# Mutating an antibody Fv against a transglycosylase

The target is a transglycosylase from Lactobacillaceae: MSKFKIKIATLLLLFGFSFGTLTDVTANLMPETTTTAQASSKVSKSQAKKIAEINKNLSKKQKAAKKWIAKRESGYNYSARNGRCYGRYQLLKSYLHGDYSPANQERVANNYVSGRYGTWTKAKRFWQSHHWY

The starting Fv, numbered sequentially along each chain: VH: DVQLQESGPSLVKPSQTLSLTCSVTGDINKNFVVSWIRKFPGNRLEYMGYVRHNGRKYYNPSLKSRISITRDTSKNQYYLDLNSVTTEDTATYYCANSAGDYWGQGTLVTVSA VL: DIVLTQSPATLSVTPGNSVSLSCRASQSIDDDLHWYQQKSHESPRLLIKYANELASGIPSRFSGSGSGTDFTLSINSVETEDFGMYFCQQIYSQLRTFGGGTKLEIK

A model of the two together, with the target as the first chain:
């Protein structure tokens, strides 16, 4: 595991995903949405090409698990906001280091999952039982 | 090392709101998610829903018009409100973490005139 | 809703014998099935995760198998403390559902 991957995993473990003390108003966000086309339509051709390259070594099963988590976390929305969490995978904004682009979100999400769970199917498994990842 | 405990009234009249509190103690991480489950007479279990730390919620569709699950992060307390109850809501109510390895002791709530 | 059908409804066994409890799903749920035990006047206790993973602190006489639609909880050499209710739960869908339970009782 690269030093960068270890750093990301350590940060996620130390701070976790849930230091936000959001009000009940934000609690009305449903974990599941039906508007998948909206999220897909916001990605430029340049970003789509970068995303394909970033995900090229994920098997079909791993891509499916990644998409499964994206649906639960944001409804596939690269611009989703929720407290300190941002984007399609609802990672802490700080993990994105100021680059909020879809491609960077895909890259950082892969690194987060690799460092914490090893694979996206294991991350999905964790989410199913815990309702977070 | 983690303990959950339900509290609230044991008797509620029809048409009123059933309100329960789940108090969580012990070394929990900030991602701890509480679910509510109830067990009817006759041993039928029903998953009611959950609230995440970031405020996102899930409600069983059969209850969605009547249920509210909320939390107070400063007190590590989680709340269940079920509106407009009938005798069919008589059950033992449990809070549990989503993974299911920690459960409260359960509290029997009877809905009766 | 994903329906879980448990059979038999009641299973009588002499301590020391082995038993198998069945849970069948109305659709494929991969291996996304948990098993719980609930004794009289107690809360549910997680036994098996994901069809075949033994939960922490659970004796090795408990085991689980199956995938798709057909699942089995096995108890090797039943002990007197094992009598009570057993429930399966699926976590495949966001709406989790439980089976109707199997009562394990002394023969």
């Amino acid at each position: 595991m690269s030093k960068f991957k270890i750093k990301i995993a350590t940060l996620l473990l130390l701070f976790g995903f849930s230091f936000g003390t959001l009000t009940d108003v934000t609690a009305n966000l449903m974990p599941e949405t039906t508007t998948t086309a909206q999220a897909s339509s916001k990605v430029s051709k340049s970003q789509a090409k970068k995303i394909a390259e970033i995900n090229k070594n994920l098997s079909k099963k791993q891509k499916a698990a990644k998409k499964w988590i994206a649906k639960r976390e944001s409804g596939y929305n690269y611009s989703a906001r929720n407290g300190r969490c941002y984007g399609r995978y609802q990672l802490l904004k700080s993990y994105l280091h100021g680059d909020y682009s879809p491609a960077n979100q895909e890259r950082v999400a892969n690194n987060y999952v690799s460092g914490r769970y090893g694979t996206w199917t294991k991350a999905k498994r964790f989410w199913q039982s815990h309702h977070w990842y | 090392d983690v303990q959950l405990q339900e509290s609230g009234p044991s008797l509620v009249k029809p048409s009123q709101t059933l309100s329960l509190t789940c108090s969580v103690t012990g070394d929990i991480n900030k991602n701890f998610v509480v679910s509510w489950i109830r067990k009817f007479p006759g041993n039928r279990l029903e998953y009611m829903g959950y609230v995440r730390h970031n405020g996102r919620k899930y409600y069983n569709p059969s209850l969605k018009s009547r249920i509210s699950i909320t939390r107070d992060t400063s007190k590590n307390q989680y709340y269940l409100d079920l509106n407009s109850v009938t005798t069919e809501d008589t059950a033992t109510y449990y809070c549990a973490n989503s993974a299911g390895d920690y459960w409260g002791q359960g509290t029997l709530v009877t809905v009766s005139a | 809703d994903i329906v879980l059908t448990q059979s038999p409804a009641t299973l009588s066994v002499t301590p020391g014998n082995s038993v198998s409890l069945s849970c069948r799903a109305s659709q494929s749920i991969d291996d996304d099935l948990h098993w719980y035990q609930q004794k009289s006047h107690e809360s549910p206790r997680l036994l098996i995760k994901y069809a075949n993973e033994l939960a922490s602190g659970i004796p090795s006489r408990f085991s689980g198998s199956g995938s798709g639609t057909d699942f089995t909880l096995s108890i090797n050499s039943v002990e007197t403390e094992d009598f009570g209710m057993y429930f399966c739960q699926q976590i495949y869908s966001q709406l989790r559902t439980f089976g109707g339970g199997t009562k394990l009782e002394i023969k």

All structures and binding effects here are model predictions, so experiments might show something different.

## 1. Heavy-chain S98T

Heavy-chain Ser98 rests against target His130 and His131, hydrogen-bonding to the latter. Is complex formation predicted to be favoured or disfavoured by S98T?

Strongly disfavoured. No reliable pose emerges, perhaps because threonine's extra methyl group crowds the histidines.

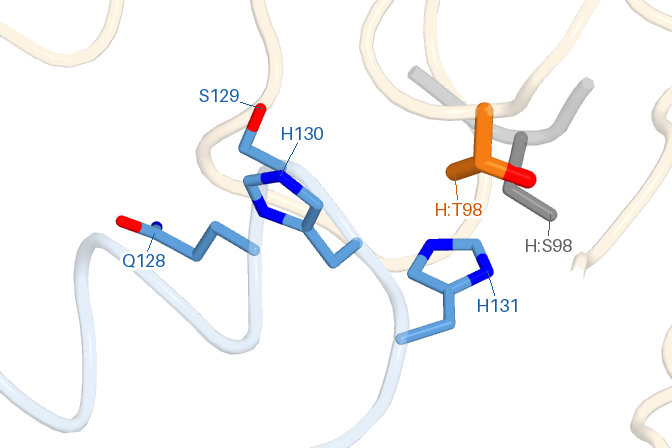
Heavy-chain S98T beside target His130 and His131, with the old side chain gray, the new one orange and target residues blue. These views use one predicted model apiece and draw its polar contacts as dashes; the description keeps to bonds found in a majority of the models.

## 2. Heavy-chain Y50D and G55V

Heavy-chain Tyr50 lies against target His131, while heavy-chain Gly55 has no lasting contact. How would Y50D with G55V change the modelled interaction?

They would weaken it greatly, leaving no dependable pose. Losing the aromatic ring or restricting a flexible glycine position could each be responsible.

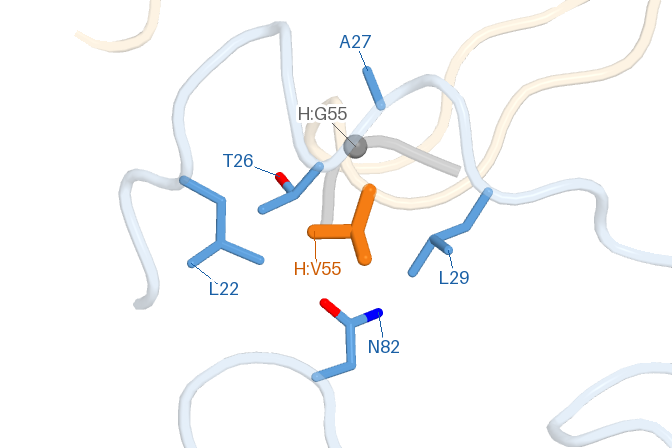
Heavy-chain G55V, overlaid on the earlier pose, near target Leu22, Thr26 and Asn82.

## 3. Heavy-chain N54D and G55A

Heavy-chain Asn54 touches target Asn82, whereas heavy-chain Gly55 lacks a regular partner. Do N54D and G55A together favour or disfavour predicted binding?

They favour it, and both enter the baseline. Neither new residue holds the target, but the Fv resettles: heavy-chain Arg52 and His53 meet target Trp132, while heavy-chain Ala99 leaves target His130. The benefit may be indirect, and neither mutation can be credited alone.

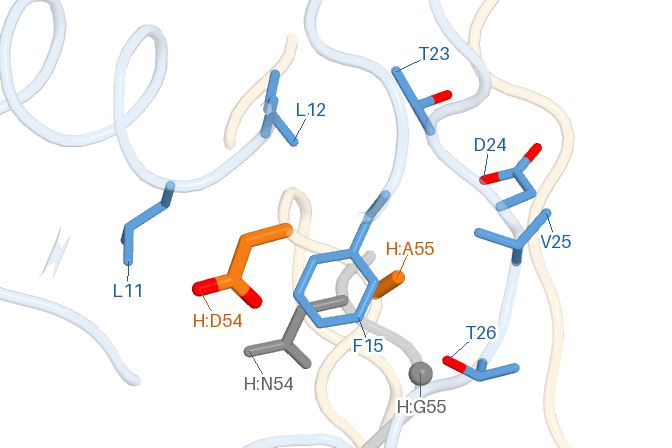
Heavy-chain N54D and G55A with target Leu11, Phe15 and Asp24.

## 4. Heavy-chain R56W

Heavy-chain Arg56 salt-bridges target Glu73, hydrogen-bonds to its backbone and touches target Asn82. Is R56W predicted to strengthen or weaken binding?

It is predicted to weaken it sharply. Tryptophan finds no stable contact, probably because a bulky neutral ring cannot replace arginine's pairing with an acid.

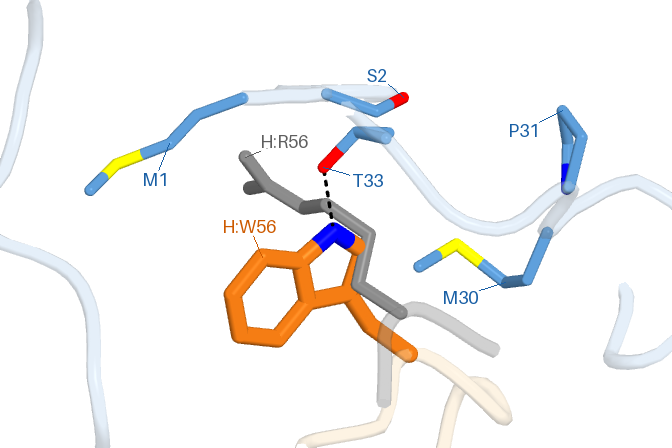
Heavy-chain R56W near target Met1 and Met30, with the old binder overlaid on the new pose.

## 5. Heavy-chain R52K

Heavy-chain Arg52 salt-bridges target Glu73, hydrogen-bonds to the target's His131 backbone and leans on its Trp132. Is modelled complex formation favoured or disfavoured by R52K?

Disfavoured. Of those contacts, lysine keeps only the hydrogen bond. Positive charge alone seems insufficient without arginine's reach and flat guanidinium group.

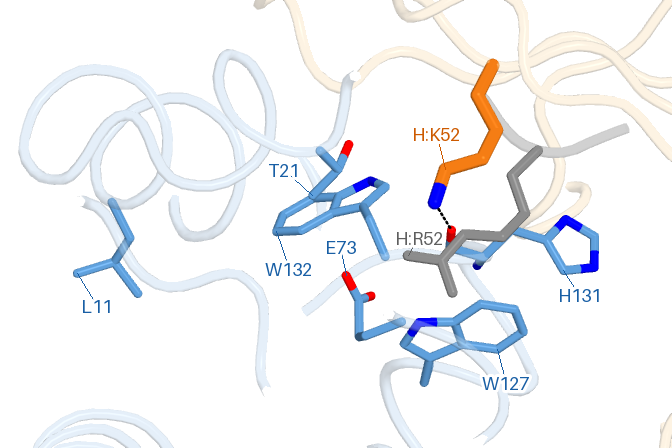
Heavy-chain R52K with target Glu73, His131 and Trp132.

## 6. Heavy-chain N31F

Heavy-chain Asn31 sits against target Trp132. How would N31F change the predicted interaction?

It would weaken it. Phenylalanine still meets target Trp132, but heavy-chain Arg52 loses that ring and heavy-chain Arg56 loses its salt bridge to target Glu73. The added bulk may unsettle these contacts.

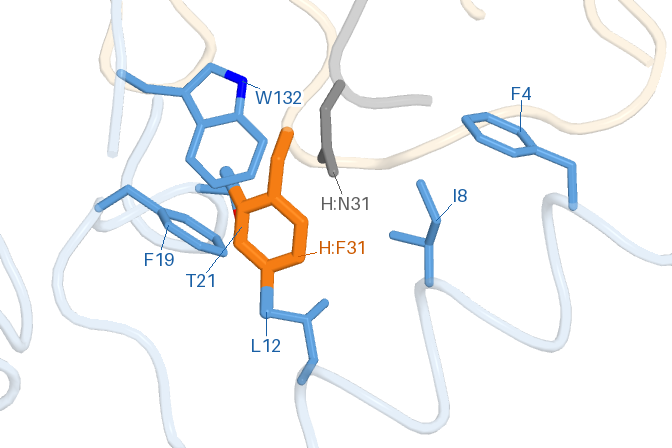
Heavy-chain N31F with target Phe4 and Trp132.

## 7. Heavy-chain R52L

Heavy-chain Arg52 links target Glu73, His131 and Trp132. Does R52L favour or disfavour computed binding?

It disfavours it severely, and the Fv cannot be placed reliably. Leucine lacks both charge and a side-chain hydrogen-bond donor, which may explain why it fares worse than lysine.

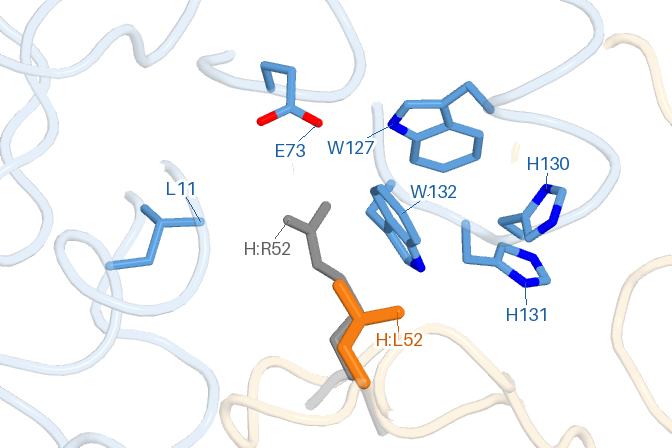
Heavy-chain R52L, overlaid on the earlier pose, with target Glu73, His131 and Trp132.

## 8. Heavy-chain D54A and light-chain D32E

Heavy-chain Asp54 has no consistent partner; light-chain Asp32 salt-bridges target Lys124 and hydrogen-bonds to target Gln128. Is the D54A and D32E variant predicted to bind more strongly or weakly?

More weakly. Heavy-chain Ala54 stays unengaged, and light-chain Glu32 only grazes target Arg125 and Gln128. The longer acid probably fits poorly, although this step cannot separate the mutations.

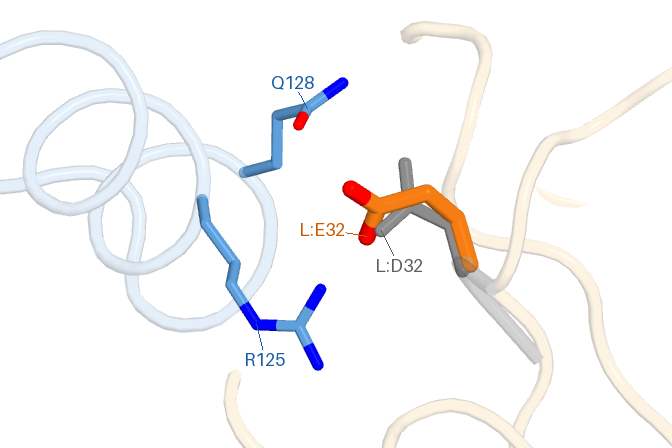
Light-chain D32E near target Arg125 and Gln128, with the old binder overlaid on the new pose.

## 9. Heavy-chain S35D and light-chain D31W

Heavy-chain Ser35 brushes target His131, and light-chain Asp31 salt-bridges target Arg125. Is predicted complex formation favoured or disfavoured by S35D with D31W?

Disfavoured. Heavy-chain Asp35 gains a hydrogen bond to target His131 as light-chain Arg96 loses its own. Light-chain Trp31 meets target Lys61, but the salt bridge is gone. Either exchange could account for the decline.

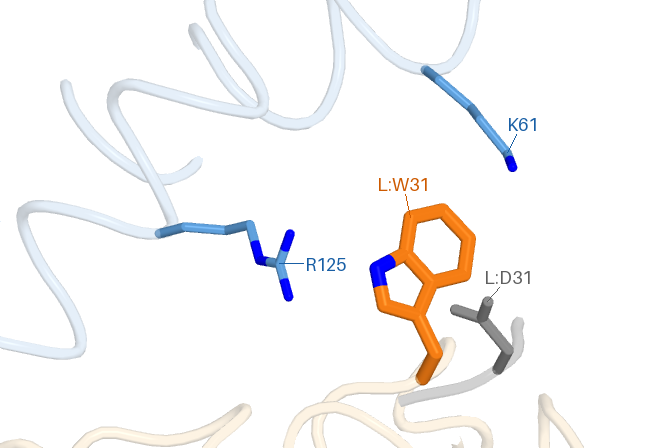
Light-chain D31W with target Lys61 and Arg125.

## 10. Heavy-chain N31H

Heavy-chain Asn31 contacts target Trp132. How would N31H change the modelled interaction?

It likely wouldn't change it, so the baseline stands. Histidine touches target Leu12 and Trp132, and its backbone hydrogen-bonds to the latter. Losses elsewhere, including heavy-chain Arg52's contact with that tryptophan, may cancel the gains.

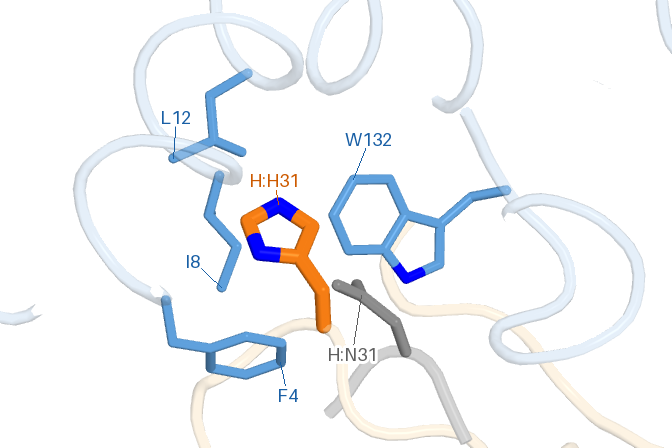
Heavy-chain N31H with target Leu12 and Trp132.

## 11. Heavy-chain N31K

Does N31K, replacing the same heavy-chain asparagine beside target Trp132, favour or disfavour predicted binding?

It favours binding and joins the baseline. Lysine lies against target Trp132 and hydrogen-bonds to it through its own backbone. Histidine makes that bond too, so the difference may be that flexible lysine, unlike either ring, lets heavy-chain Arg52 stay against the tryptophan.

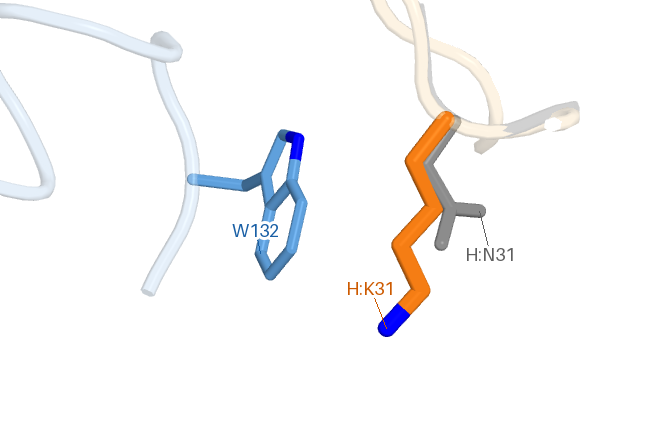
Heavy-chain N31K beside target Trp132, with the old binder overlaid on the new pose.

## 12. Heavy-chain K31V and light-chain Y50H

Heavy-chain Lys31 holds target Trp132. Light-chain Tyr50 rests on target Arg125, hydrogen-bonding to its backbone and to target Ser129. Are K31V and Y50H together predicted to strengthen or weaken binding?

They are predicted to weaken it greatly. The Fv docks differently, with heavy-chain Val31 disengaged and light-chain His50 touching target Arg125 without either hydrogen bond. Both replacements may be too short, but their separate effects are unknown.

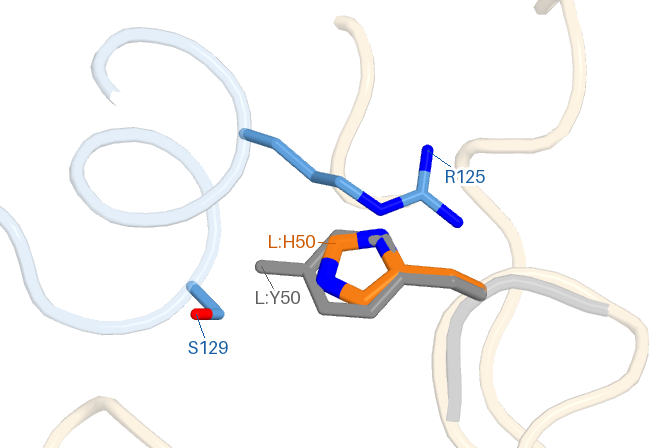
Light-chain Y50H near target Arg125 and Ser129, with the old binder overlaid on the new pose.

## 13. Heavy-chain K57L

Heavy-chain Lys57 makes no persistent target contact. Is computed complex formation favoured or disfavoured by K57L?

Neither, and the mutation is not kept. Leucine merely skims target Thr21 and Asn28, suggesting a peripheral position.

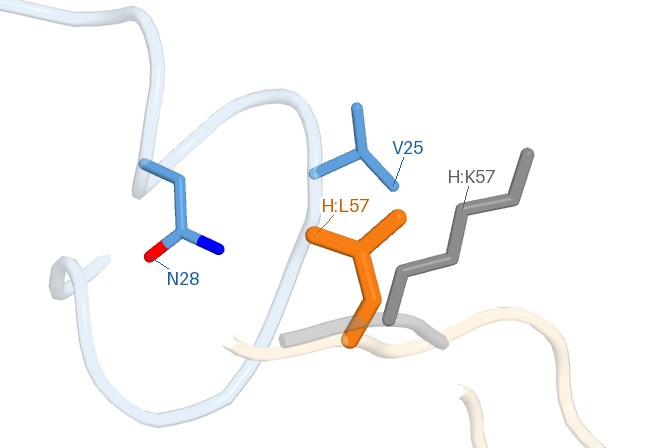
Heavy-chain K57L with target Val25 and Asn28.

## 14. Light-chain Y92E

Light-chain Tyr92 hydrogen-bonds through its backbone to target Trp68 and Arg72. How would Y92E change the predicted interaction?

It would strengthen it, and the mutation enters the baseline. Glutamate keeps those bonds and salt-bridges target Lys124, while light-chain Asp30 loses its bridge to that lysine. Light-chain Gln94 also meets target Arg72. The new acid may be better placed for this basic patch.

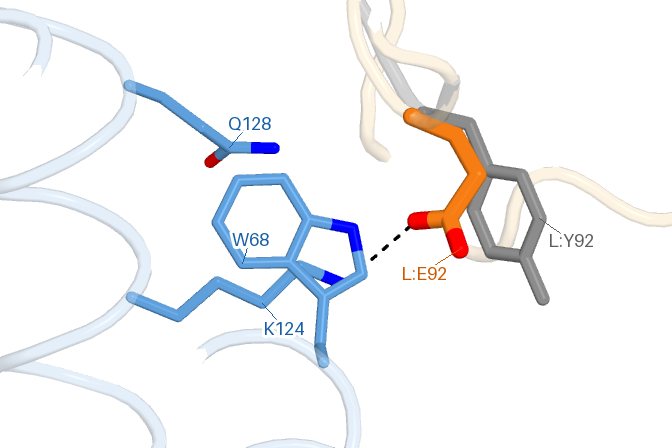
Light-chain Y92E near target Trp68 and Lys124, with the old binder overlaid on the new pose.

## 15. Heavy-chain H53F

Heavy-chain His53 leans against target Trp132. Does H53F favour or disfavour modelled binding?

It does neither, so histidine stays. Phenylalanine makes the same contact, suggesting that either flat ring serves here.

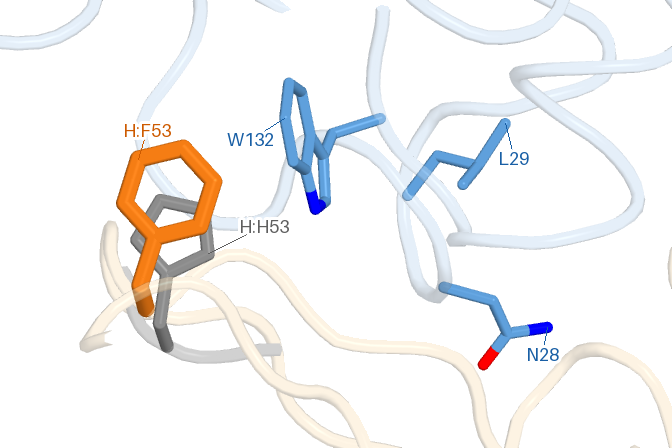
Heavy-chain H53F with target Asn28, Leu29 and Trp132.

## 16. Heavy-chain S98N

Heavy-chain Ser98 nestles against target Ser129, His130 and His131, hydrogen-bonding to the last. Is S98N predicted to strengthen or weaken binding?

It is predicted to weaken it severely. Asparagine keeps only the contacts with target His131, and heavy-chain Ala99 loses its backbone bond to target Ser129. As with threonine, the larger side chain probably does not fit.

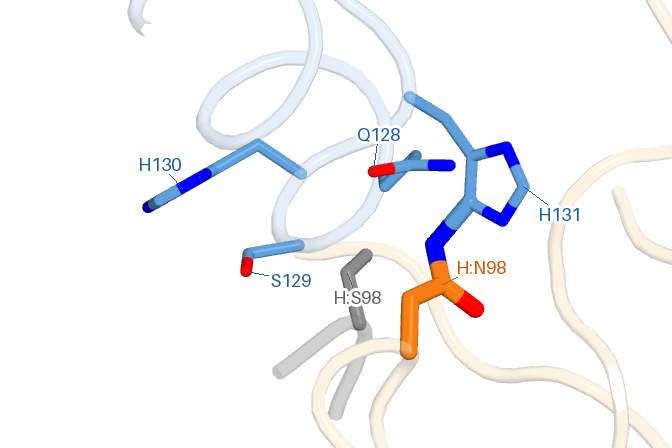
Heavy-chain S98N with target Ser129, His130 and His131.

## 17. Heavy-chain A99S

Heavy-chain Ala99 touches target Ser129, and their backbones share a hydrogen bond. Is predicted complex formation favoured or disfavoured by A99S?

Neither; formation is essentially unaffected, and alanine stays. Serine preserves both contacts, plausibly because it is also small and the bond needs only backbone atoms.

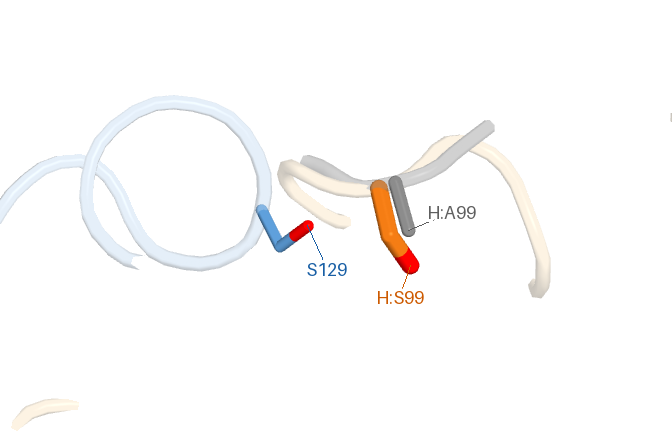
Heavy-chain A99S beside target Ser129.

## The resulting design

The best design comes from step 14 and carries heavy-chain N31K, N54D and G55A with light-chain Y92E. It is predicted to bind far better than the starting Fv, through a confidently modelled interface.

Its sequence: VH: DVQLQESGPSLVKPSQTLSLTCSVTGDINKKFVVSWIRKFPGNRLEYMGYVRHDARKYYNPSLKSRISITRDTSKNQYYLDLNSVTTEDTATYYCANSAGDYWGQGTLVTVSA VL: DIVLTQSPATLSVTPGNSVSLSCRASQSIDDDLHWYQQKSHESPRLLIKYANELASGIPSRFSGSGSGTDFTLSINSVETEDFGMYFCQQIESQLRTFGGGTKLEIK

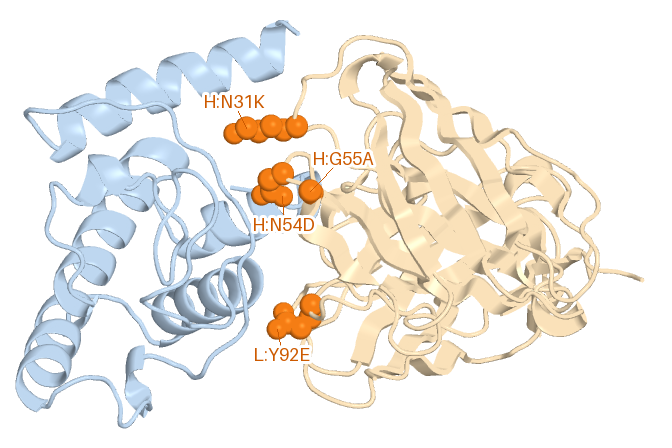
The whole final complex, with the target pale blue, the binder pale orange and the mutated side chains as orange spheres.

## What this target wants from a binder

In the heavy chain, the predictions favour Arg52 and Arg56 facing target Glu73, and small residues along target Ser129 to His131: serine at 98, and alanine or serine at 99. Around target Trp132, they favour heavy-chain Lys31 and accept either histidine or phenylalanine at heavy-chain 53. Heavy-chain Val33 and Tyr50 and light-chain Arg96 also engage target His131.

In the light chain, the predictions favour acids facing the target's basic helix: Asp32 and Glu92 for target Lys124, and Asp31 and Glu53 for target Arg125, which light-chain Tyr50 also holds. Of these, only Glu92 is tested alone.

The predictions argue against replacing either heavy-chain arginine, enlarging heavy-chain Ser98 or placing phenylalanine at heavy-chain 31. Paired mutations also suggest, less certainly, leaving both chains' Tyr50 and light-chain Asp31 and Asp32 intact.